Researcher: This site on a cupin domain-containing protein from Haloferax mixes exposed hydrophobic side chains and strand backbone with histidines and acidic loops. How does a nanobody cover the greasy parts while satisfying the polar ones?

The target sequence is MSYTKANYREVDELGGGLHFMRDVLETERLGFTVLECDPNWTGKAHDHAEEDHEEVYFLVSGDATLVVEGEKIPLETGDAVRVSPEDTRQFRNGDTESFVVVAGSP

The starting nanobody, numbered sequentially like the target, is QVQLQESGGGLVEAGGSLRLSCLGSGLISSFVAIGWFRQAPGKEREFVASILVGNGRTNYADSVKGRFTISRDNAKNTVYLQMSSLKPEDTAVYYCAGFRITGEAVWGQGTQVTVSS

Predicted complex (target, then binder):
Amino acid sequence: MSYTKANYREVDELGGGLHFMRDVLETERLGFTVLECDPNWTGKAHDHAEEDHEEVYFLVSGDATLVVEGEKIPLETGDAVRVSPEDTRQFRNGDTESFVVVAGSP
Amino acid sequence: QVQLQESGGGLVEAGGSLRLSCLGSGLISSFVAIGWFRQAPGKEREFVASILVGNGRTNYADSVKGRFTISRDNAKNTVYLQMSSLKPEDTAVYYCAGFRITGEAVWGQGTQVTVSS
């Protein structure tokens, strides 16, 4: 039997609301991150074409917009968005804290 | 390919100062955070300082608070670690690392800092 369990609240090495579960869970083929996103935080627009990373953004709570190739996709609690590696994405948080899960592969 | 290169390490007397630099190339905009870590001989790598790419928020290990300052120059694609009041316990290889939202990290090769008493 092989499993690894961790609580995201205890994975806060970098601070800033970034809880990278990949290393503590010892995943080999996927990333899994819990993001407690500051109000009004805006990430940089970027893609993952060279890394060939597919990503899913899942809004657990809060208010945010994901911009994909210039299209603004408003997110409500429970929404999930898959983004292909080559597509430019930018995450834009609303005016309150948001709780976001991001999973990706490889 | 994104690559990170540290520089600025060396030998310094206790109480002295050094500034480390981390120069990025490639798709550095894909990072959500950039940090400094260190590893002394026979010890595990430990966190030193980080800076969030989106809003510039910084975080520090308790052992370096008030002595070290992380900053960045977006125009030069460079992150700095200003170290002051250095102690022999700060002797280590210092690494910079960039983290993508999924937790994938890109590590530099490291730069040696040696603090003599």

Modeller: Structures and binding outcomes alike are computed predictions, not experimental measurements. Initially, the binder's framework and CDR2 meet the target's E13–G16 loop, CDR1 reaches target L18, F20 and H46, and CDR3 lies along the strand carrying target T33. Each step modifies the best design so far, the reference.

Researcher: What do L27P, N59S and R100T do?

Modeller: The design ranks worse. CDR2's N59 loses its hydrogen bond to the target's L14 backbone, and CDR3's R100 its salt bridge with target E51. The shorter replacements probably cannot reach. Position 27 stays off the interface.

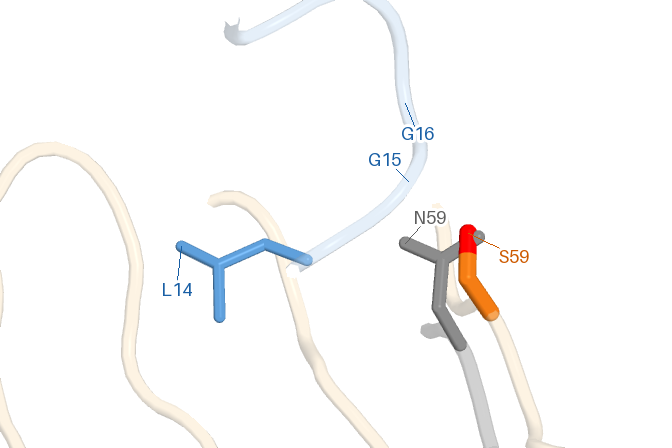
N59S beside target L14, G15 and G16, with the old side chain gray, the new one orange and target residues blue. Each close-up shows one of several predicted models, with close polar atoms joined by dashes; the discussion ignores those that don't recur across predictions.

Researcher: And S30D, S50D and R57L?

Modeller: Predicted binding is weaker. In CDR2, D50 trades serine's hydrogen bond to the target's L14 backbone for one to G15, and L57 gives up the salt bridge with target D38. CDR1's D30 loses contact with target H46. Charge beside the hydrophobic target L14 may be costly.

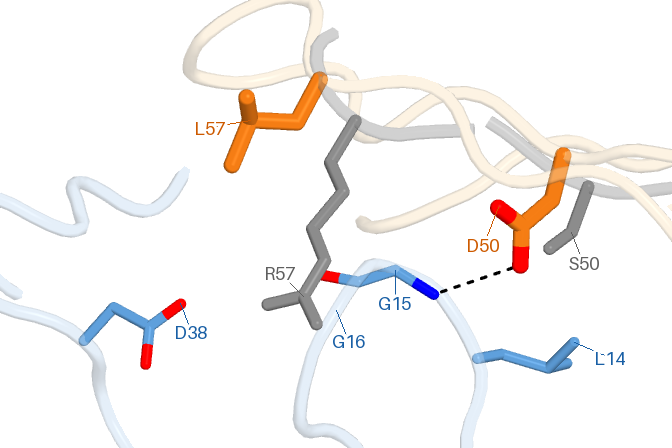
S50D and R57L with target L14, G15, G16 and D38.

Researcher: What about N55I, F99Q and E104N?

Modeller: They rank far worse. CDR2's I55 cannot keep the hydrogen bond to target D38, and position 104 switches from target H53 to R22. CDR3's Q99 still meets target L14 and F20, but an amide probably suits them less than a ring.

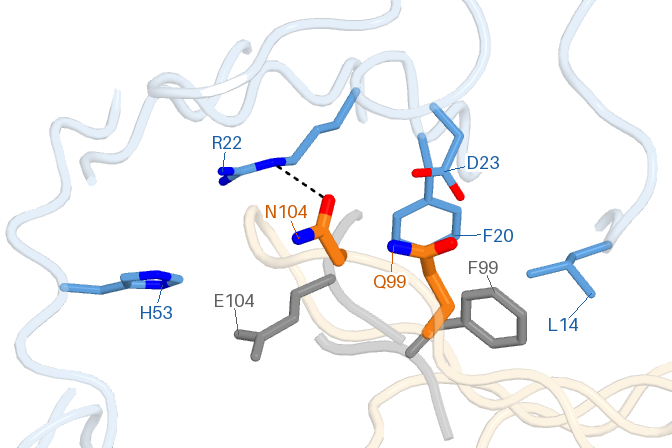
F99Q and E104N with target L14, F20, R22 and H53.

Researcher: Take S50D, N55Y and F99A.

Modeller: These also rank far worse, with no reliable placement of the binder, so there are no new contacts to interpret. Positions 50 and 99 both met target L14, which may now be poorly covered.

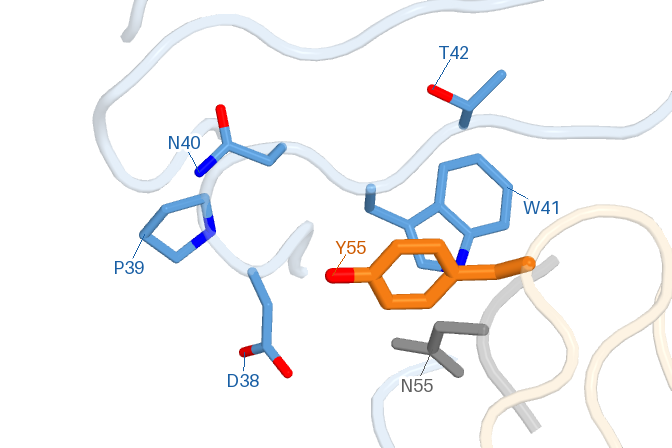
N55Y near target D38 and W41.

Researcher: How do R57S, R100G and E104R fare?

Modeller: The ranking is essentially unchanged, and the reference stays. Salt bridges to target D38 and E51 vanish, while R104 hydrogen-bonds to target H53 and the P106 backbone despite approaching the positive R22. Either those bridges matter little or the new contacts compensate.

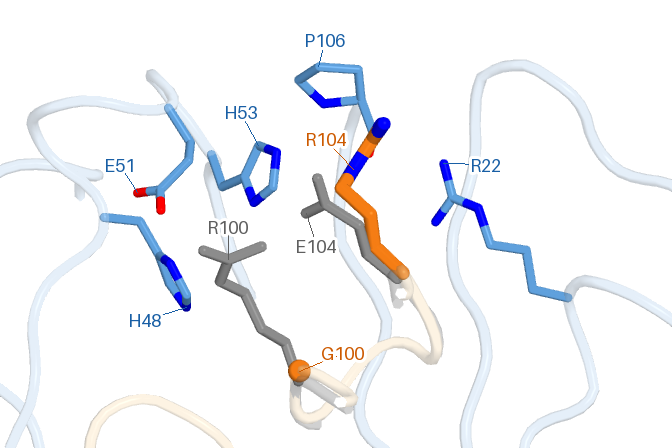
E104R and R100G with target R22, E51, H53 and P106.

Researcher: What comes of A33V, V53T and E104F?

Modeller: This design ranks better and becomes the reference. CDR1's V33 reaches target L18 and F20, where alanine made little contact. F104 exchanges a hydrogen bond to target H53 for a broad seat on target R22, L30, G31, S105 and P106. T53 loosens contact with target K44. Added hydrophobic burial is the likely gain.

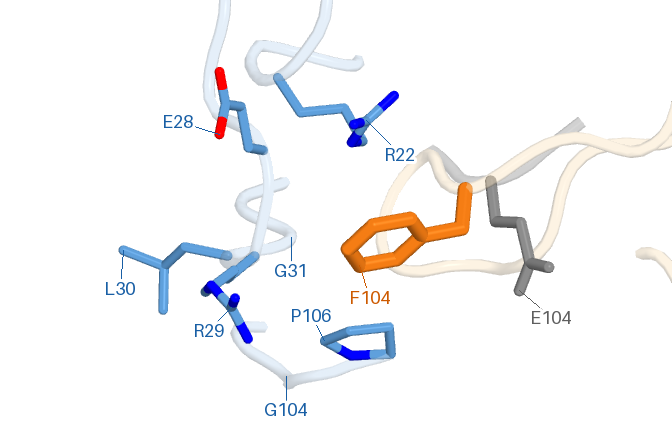
E104F among target R22, L30, G31 and P106.

Researcher: Now S29P, G103N and F104V?

Modeller: Binding is predicted to weaken. P29 gains target K44 and H46, and N103 gains H53, but V104 retains only target R22, apparently too small for that patch. Binder T102 also loses its backbone hydrogen bonds to target F32 and T33.

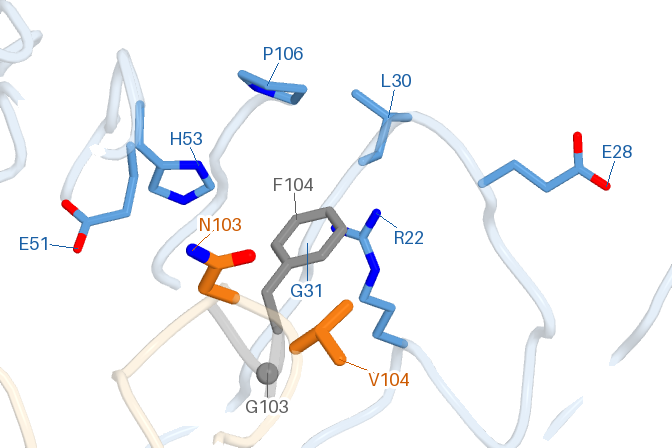
F104V and G103N with target R22, L30, H53 and P106.

Researcher: And R100N, I101T and T102Y, all in CDR3?

Modeller: They rank far worse, and no trustworthy complex emerges. The original residues touched target E51 and V102 and paired with its F32–T33 backbone. That stretch may anchor the binder, though no single replacement can be blamed.

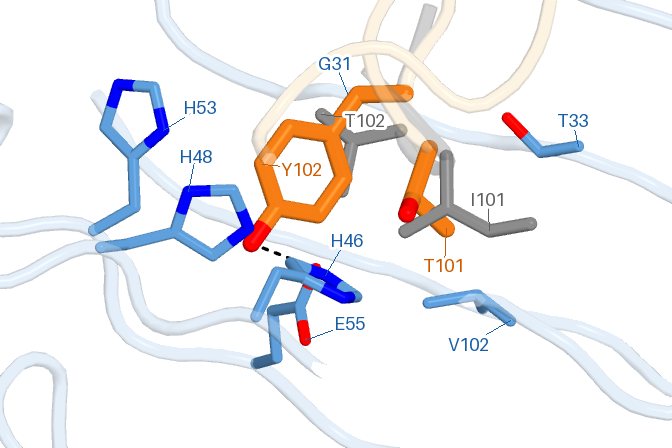
T102Y and I101T with target T33, H53, E55 and V102.

Researcher: What happens with S30H, F99Y and G103L?

Modeller: The result ranks worse. Y99 keeps target L14 and F20, and H30 adds little. L103 meets target H48, E51 and H53, while binder V32 and V33 leave target L18. Bulk replacing glycine may shift the pose.

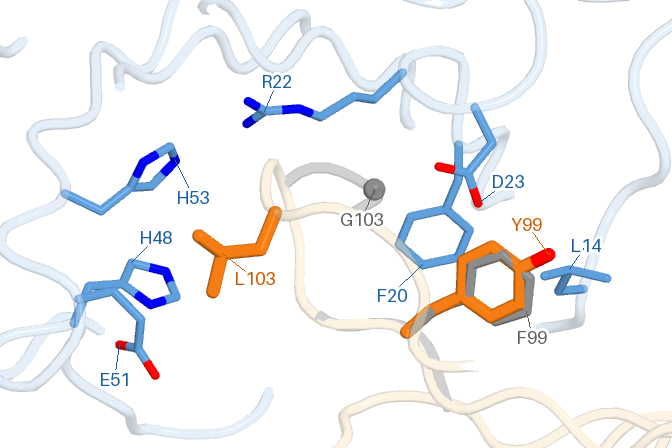
G103L and F99Y with target L14, F20, H48 and H53, the old binder overlaid on the new pose.

Researcher: Consider V32I, I34V and R100Y.

Modeller: Predicted binding holds about level, so nothing carries forward. I32 covers target L18 and F20 as valine did, and position 34 stays clear. Y100 lies against target H48, E51 and H53, hydrogen-bonding to E51, so a ring seems able to replace the charge.

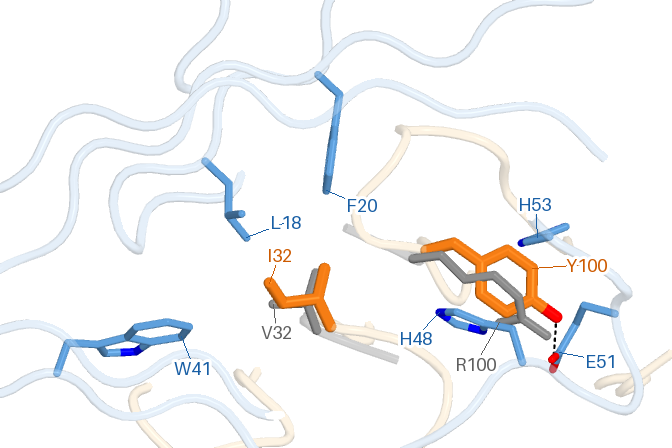
R100Y and V32I with target L18, F20, H48, E51 and H53.

Researcher: What of S30R, N55D and R100W?

Modeller: They are predicted to bind more tightly, giving a new reference. Where serine only grazed target H46, R30 forms salt bridges with target E50 and E51 and hydrogen-bonds to the D47 backbone. W100 spreads over target H48, E51 and H53, and D55 remains peripheral. Arginine and tryptophan plausibly complement the acids and histidines respectively.

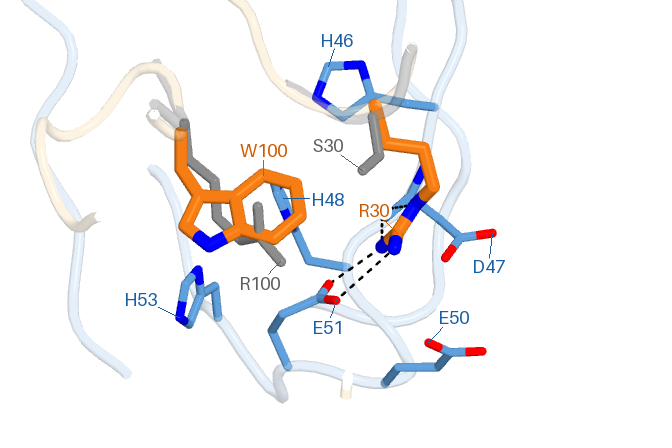
R100W and S30R with target D47, H48, E50, E51 and H53.

Researcher: Then S29N, L52S and G103E?

Modeller: That combination ranks worse. N29 changes little, and CDR2's S52 loses leucine's contact with target G16. E103 hydrogen-bonds to the target's M21–D23 backbone, but binder R30 loses target D47 and E51, and V33 loses L18. The new bonds apparently do not repay those losses.

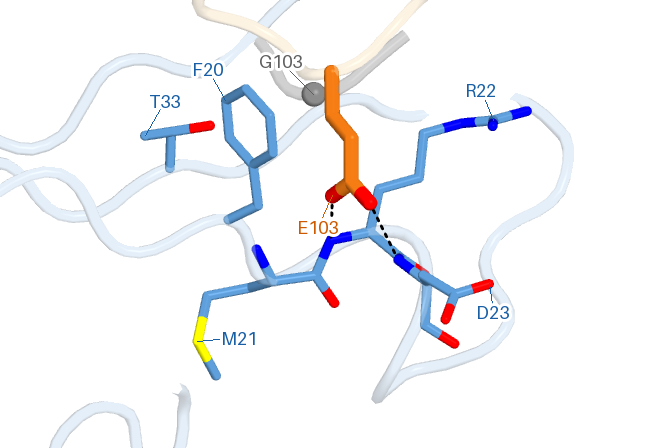
G103E with target F20, M21, R22 and D23.

Researcher: How about R30G, V32D and V33I in CDR1?

Modeller: Weaker binding is predicted. G30 abandons the target's acidic loop, and D32 leaves target L18 and F20, a poor environment for a carboxylate. I33 keeps valine's contacts, making it the least likely cause.

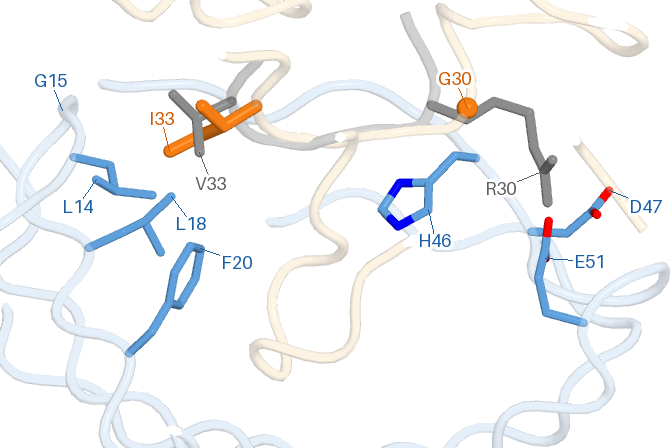
V33I and R30G with target L18, F20, D47 and E51.

Researcher: What do L52I, F99Y and T102D bring?

Modeller: They rank better and form the next reference. I52 and Y99 preserve the contacts with target G16, L14 and F20. D102 retains the backbone pairing and adds a hydrogen bond to target H53, though it sits near the negative E55. That bond may help, but the contacts do not clearly explain the gain.

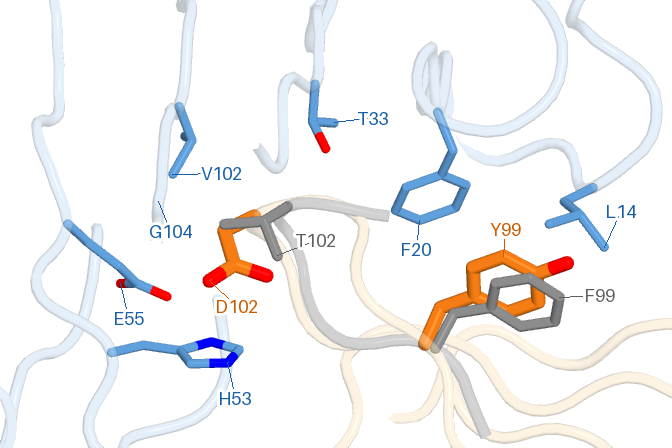
T102D and F99Y with target L14, F20, T33, H53 and E55.

Researcher: And F31Q, S50R and F104S?

Modeller: The design ranks far worse. Q31 only brushes target K44, and R50 loses the hydrogen bond to the target's L14 backbone. S104 keeps only target R22, uncovering L30, G31, H53 and P106. Either loss could matter.

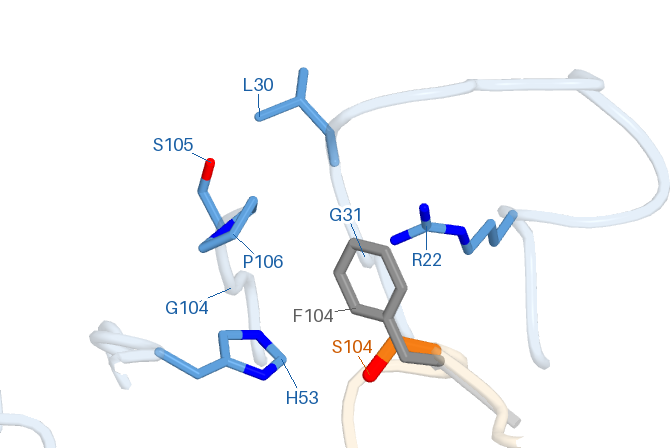
F104S with target R22, L30, G31, H53 and P106.

Researcher: What about S50R with R57K and F104Y?

Modeller: Again, predicted binding is much weaker. R50 lacks the same bond, and K57 loses target G16 and D38. Y104 holds target R22, H53 and P106 but not L30 or G31. Since S50R is shared with the previous step, tyrosine's own effect is uncertain.

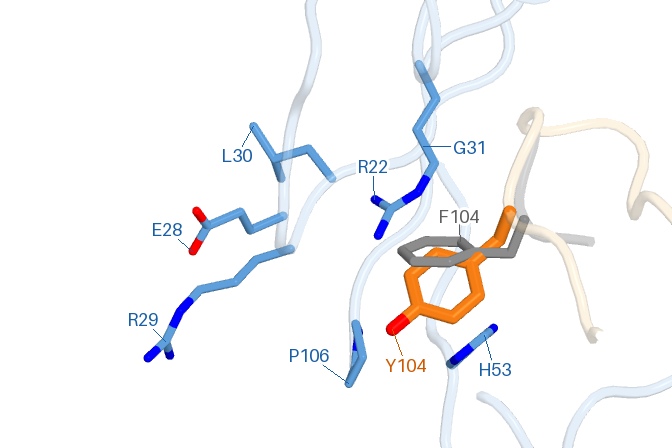
F104Y with target R22, L30, G31, H53 and P106.

Researcher: How do F31Q, I101S and D102Y compare?

Modeller: They rank far below the reference. Q31 stays marginal. S101 swaps nonpolar contact with target Y57 and V102 for hydrogen bonds to target H46, H48 and E55. Y102 touches more residues but loses the backbone bond to target T33. Polar bonds seem a poor substitute for isoleucine's burial.

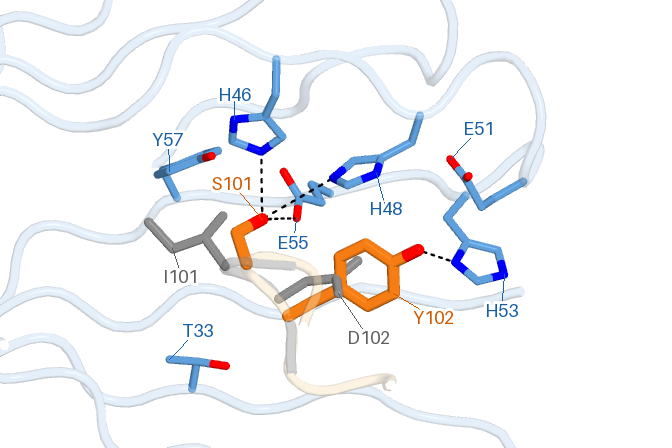
D102Y and I101S with target T33, H46, H48, E55 and Y57.

Researcher: Take S50D, I101V and G103Y.

Modeller: These are predicted to bind far more weakly. D50 leaves target L14 for the G15 backbone, and the shorter V101 keeps target V102 but misses Y57. Y103 meets target R22, forfeiting glycine's backbone bond to T33. All three could contribute.

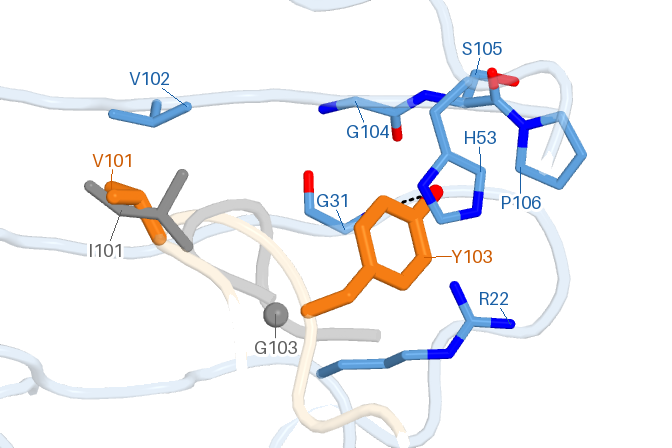
I101V and G103Y with target R22, H53 and V102.

Researcher: And V32W, G54Y and I101K?

Modeller: They rank far worse. W32 moves from target L18 and F20 to K44 and H46, while CDR2's Y54 gains a hydrogen bond to target W41. K101 forms a salt bridge with target E55 but approaches R89. Burying that charge and uncovering the hydrophobic patch probably outweigh the gains.

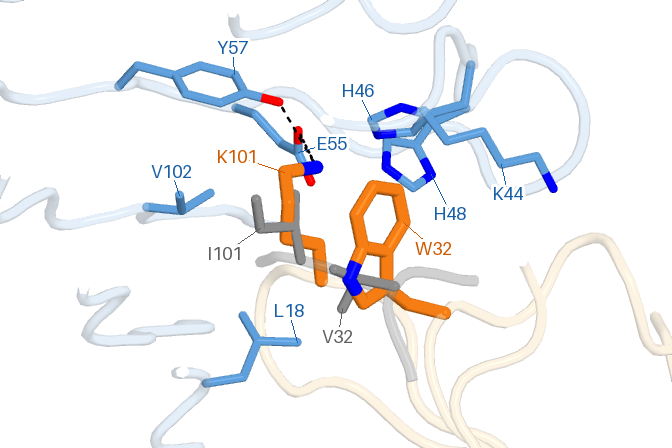
I101K and V32W with target L18, K44, H46, E55 and Y57.

Researcher: Which design leads overall?

Modeller: The one combining A33V, V53T, E104F, S30R, N55D, R100W, L52I, F99Y and T102D. It ranks far better than the start, with a confidently predicted interface.

Its sequence is QVQLQESGGGLVEAGGSLRLSCLGSGLISRFVVIGWFRQAPGKEREFVASIITGDGRTNYADSVKGRFTISRDNAKNTVYLQMSSLKPEDTAVYYCAGYWIDGFAVWGQGTQVTVSS

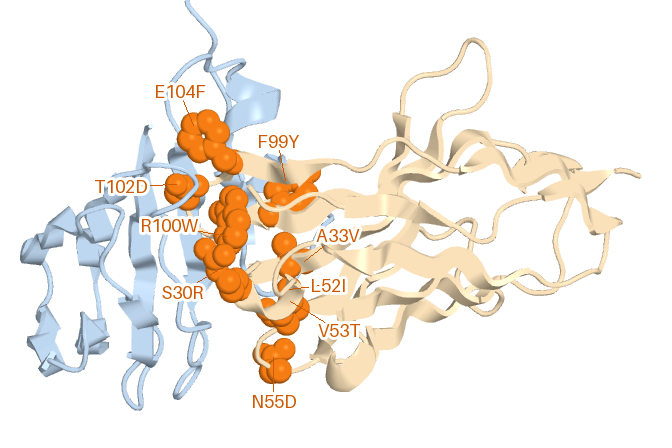
The final complex, with the target pale blue, the binder pale orange and side chains differing from the start as orange spheres.

Researcher: So what does this target want?

Modeller: The predictions favor covering target L14, L18 and F20 with compact hydrophobic side chains at binder positions 32 and 33 and a ring at 99. Binder 101–103 should pair with the target's F32–T33 backbone, with isoleucine at 101, a small polar residue at 102 and glycine at 103. Phenylalanine at 104 suits the patch around target R22 and P106, tryptophan at 100 suits target H48 and E51, and arginine at 30 suits the acidic loop. Serine at 50 holds the target's L14 backbone.

Replacements came in groups, so individual roles are inferred. Still, the predictions disfavor charge at binder 32, 50 or 101, added bulk at 103, shrinking 101 or 104, and extra polar contacts bought at the expense of hydrophobic cover.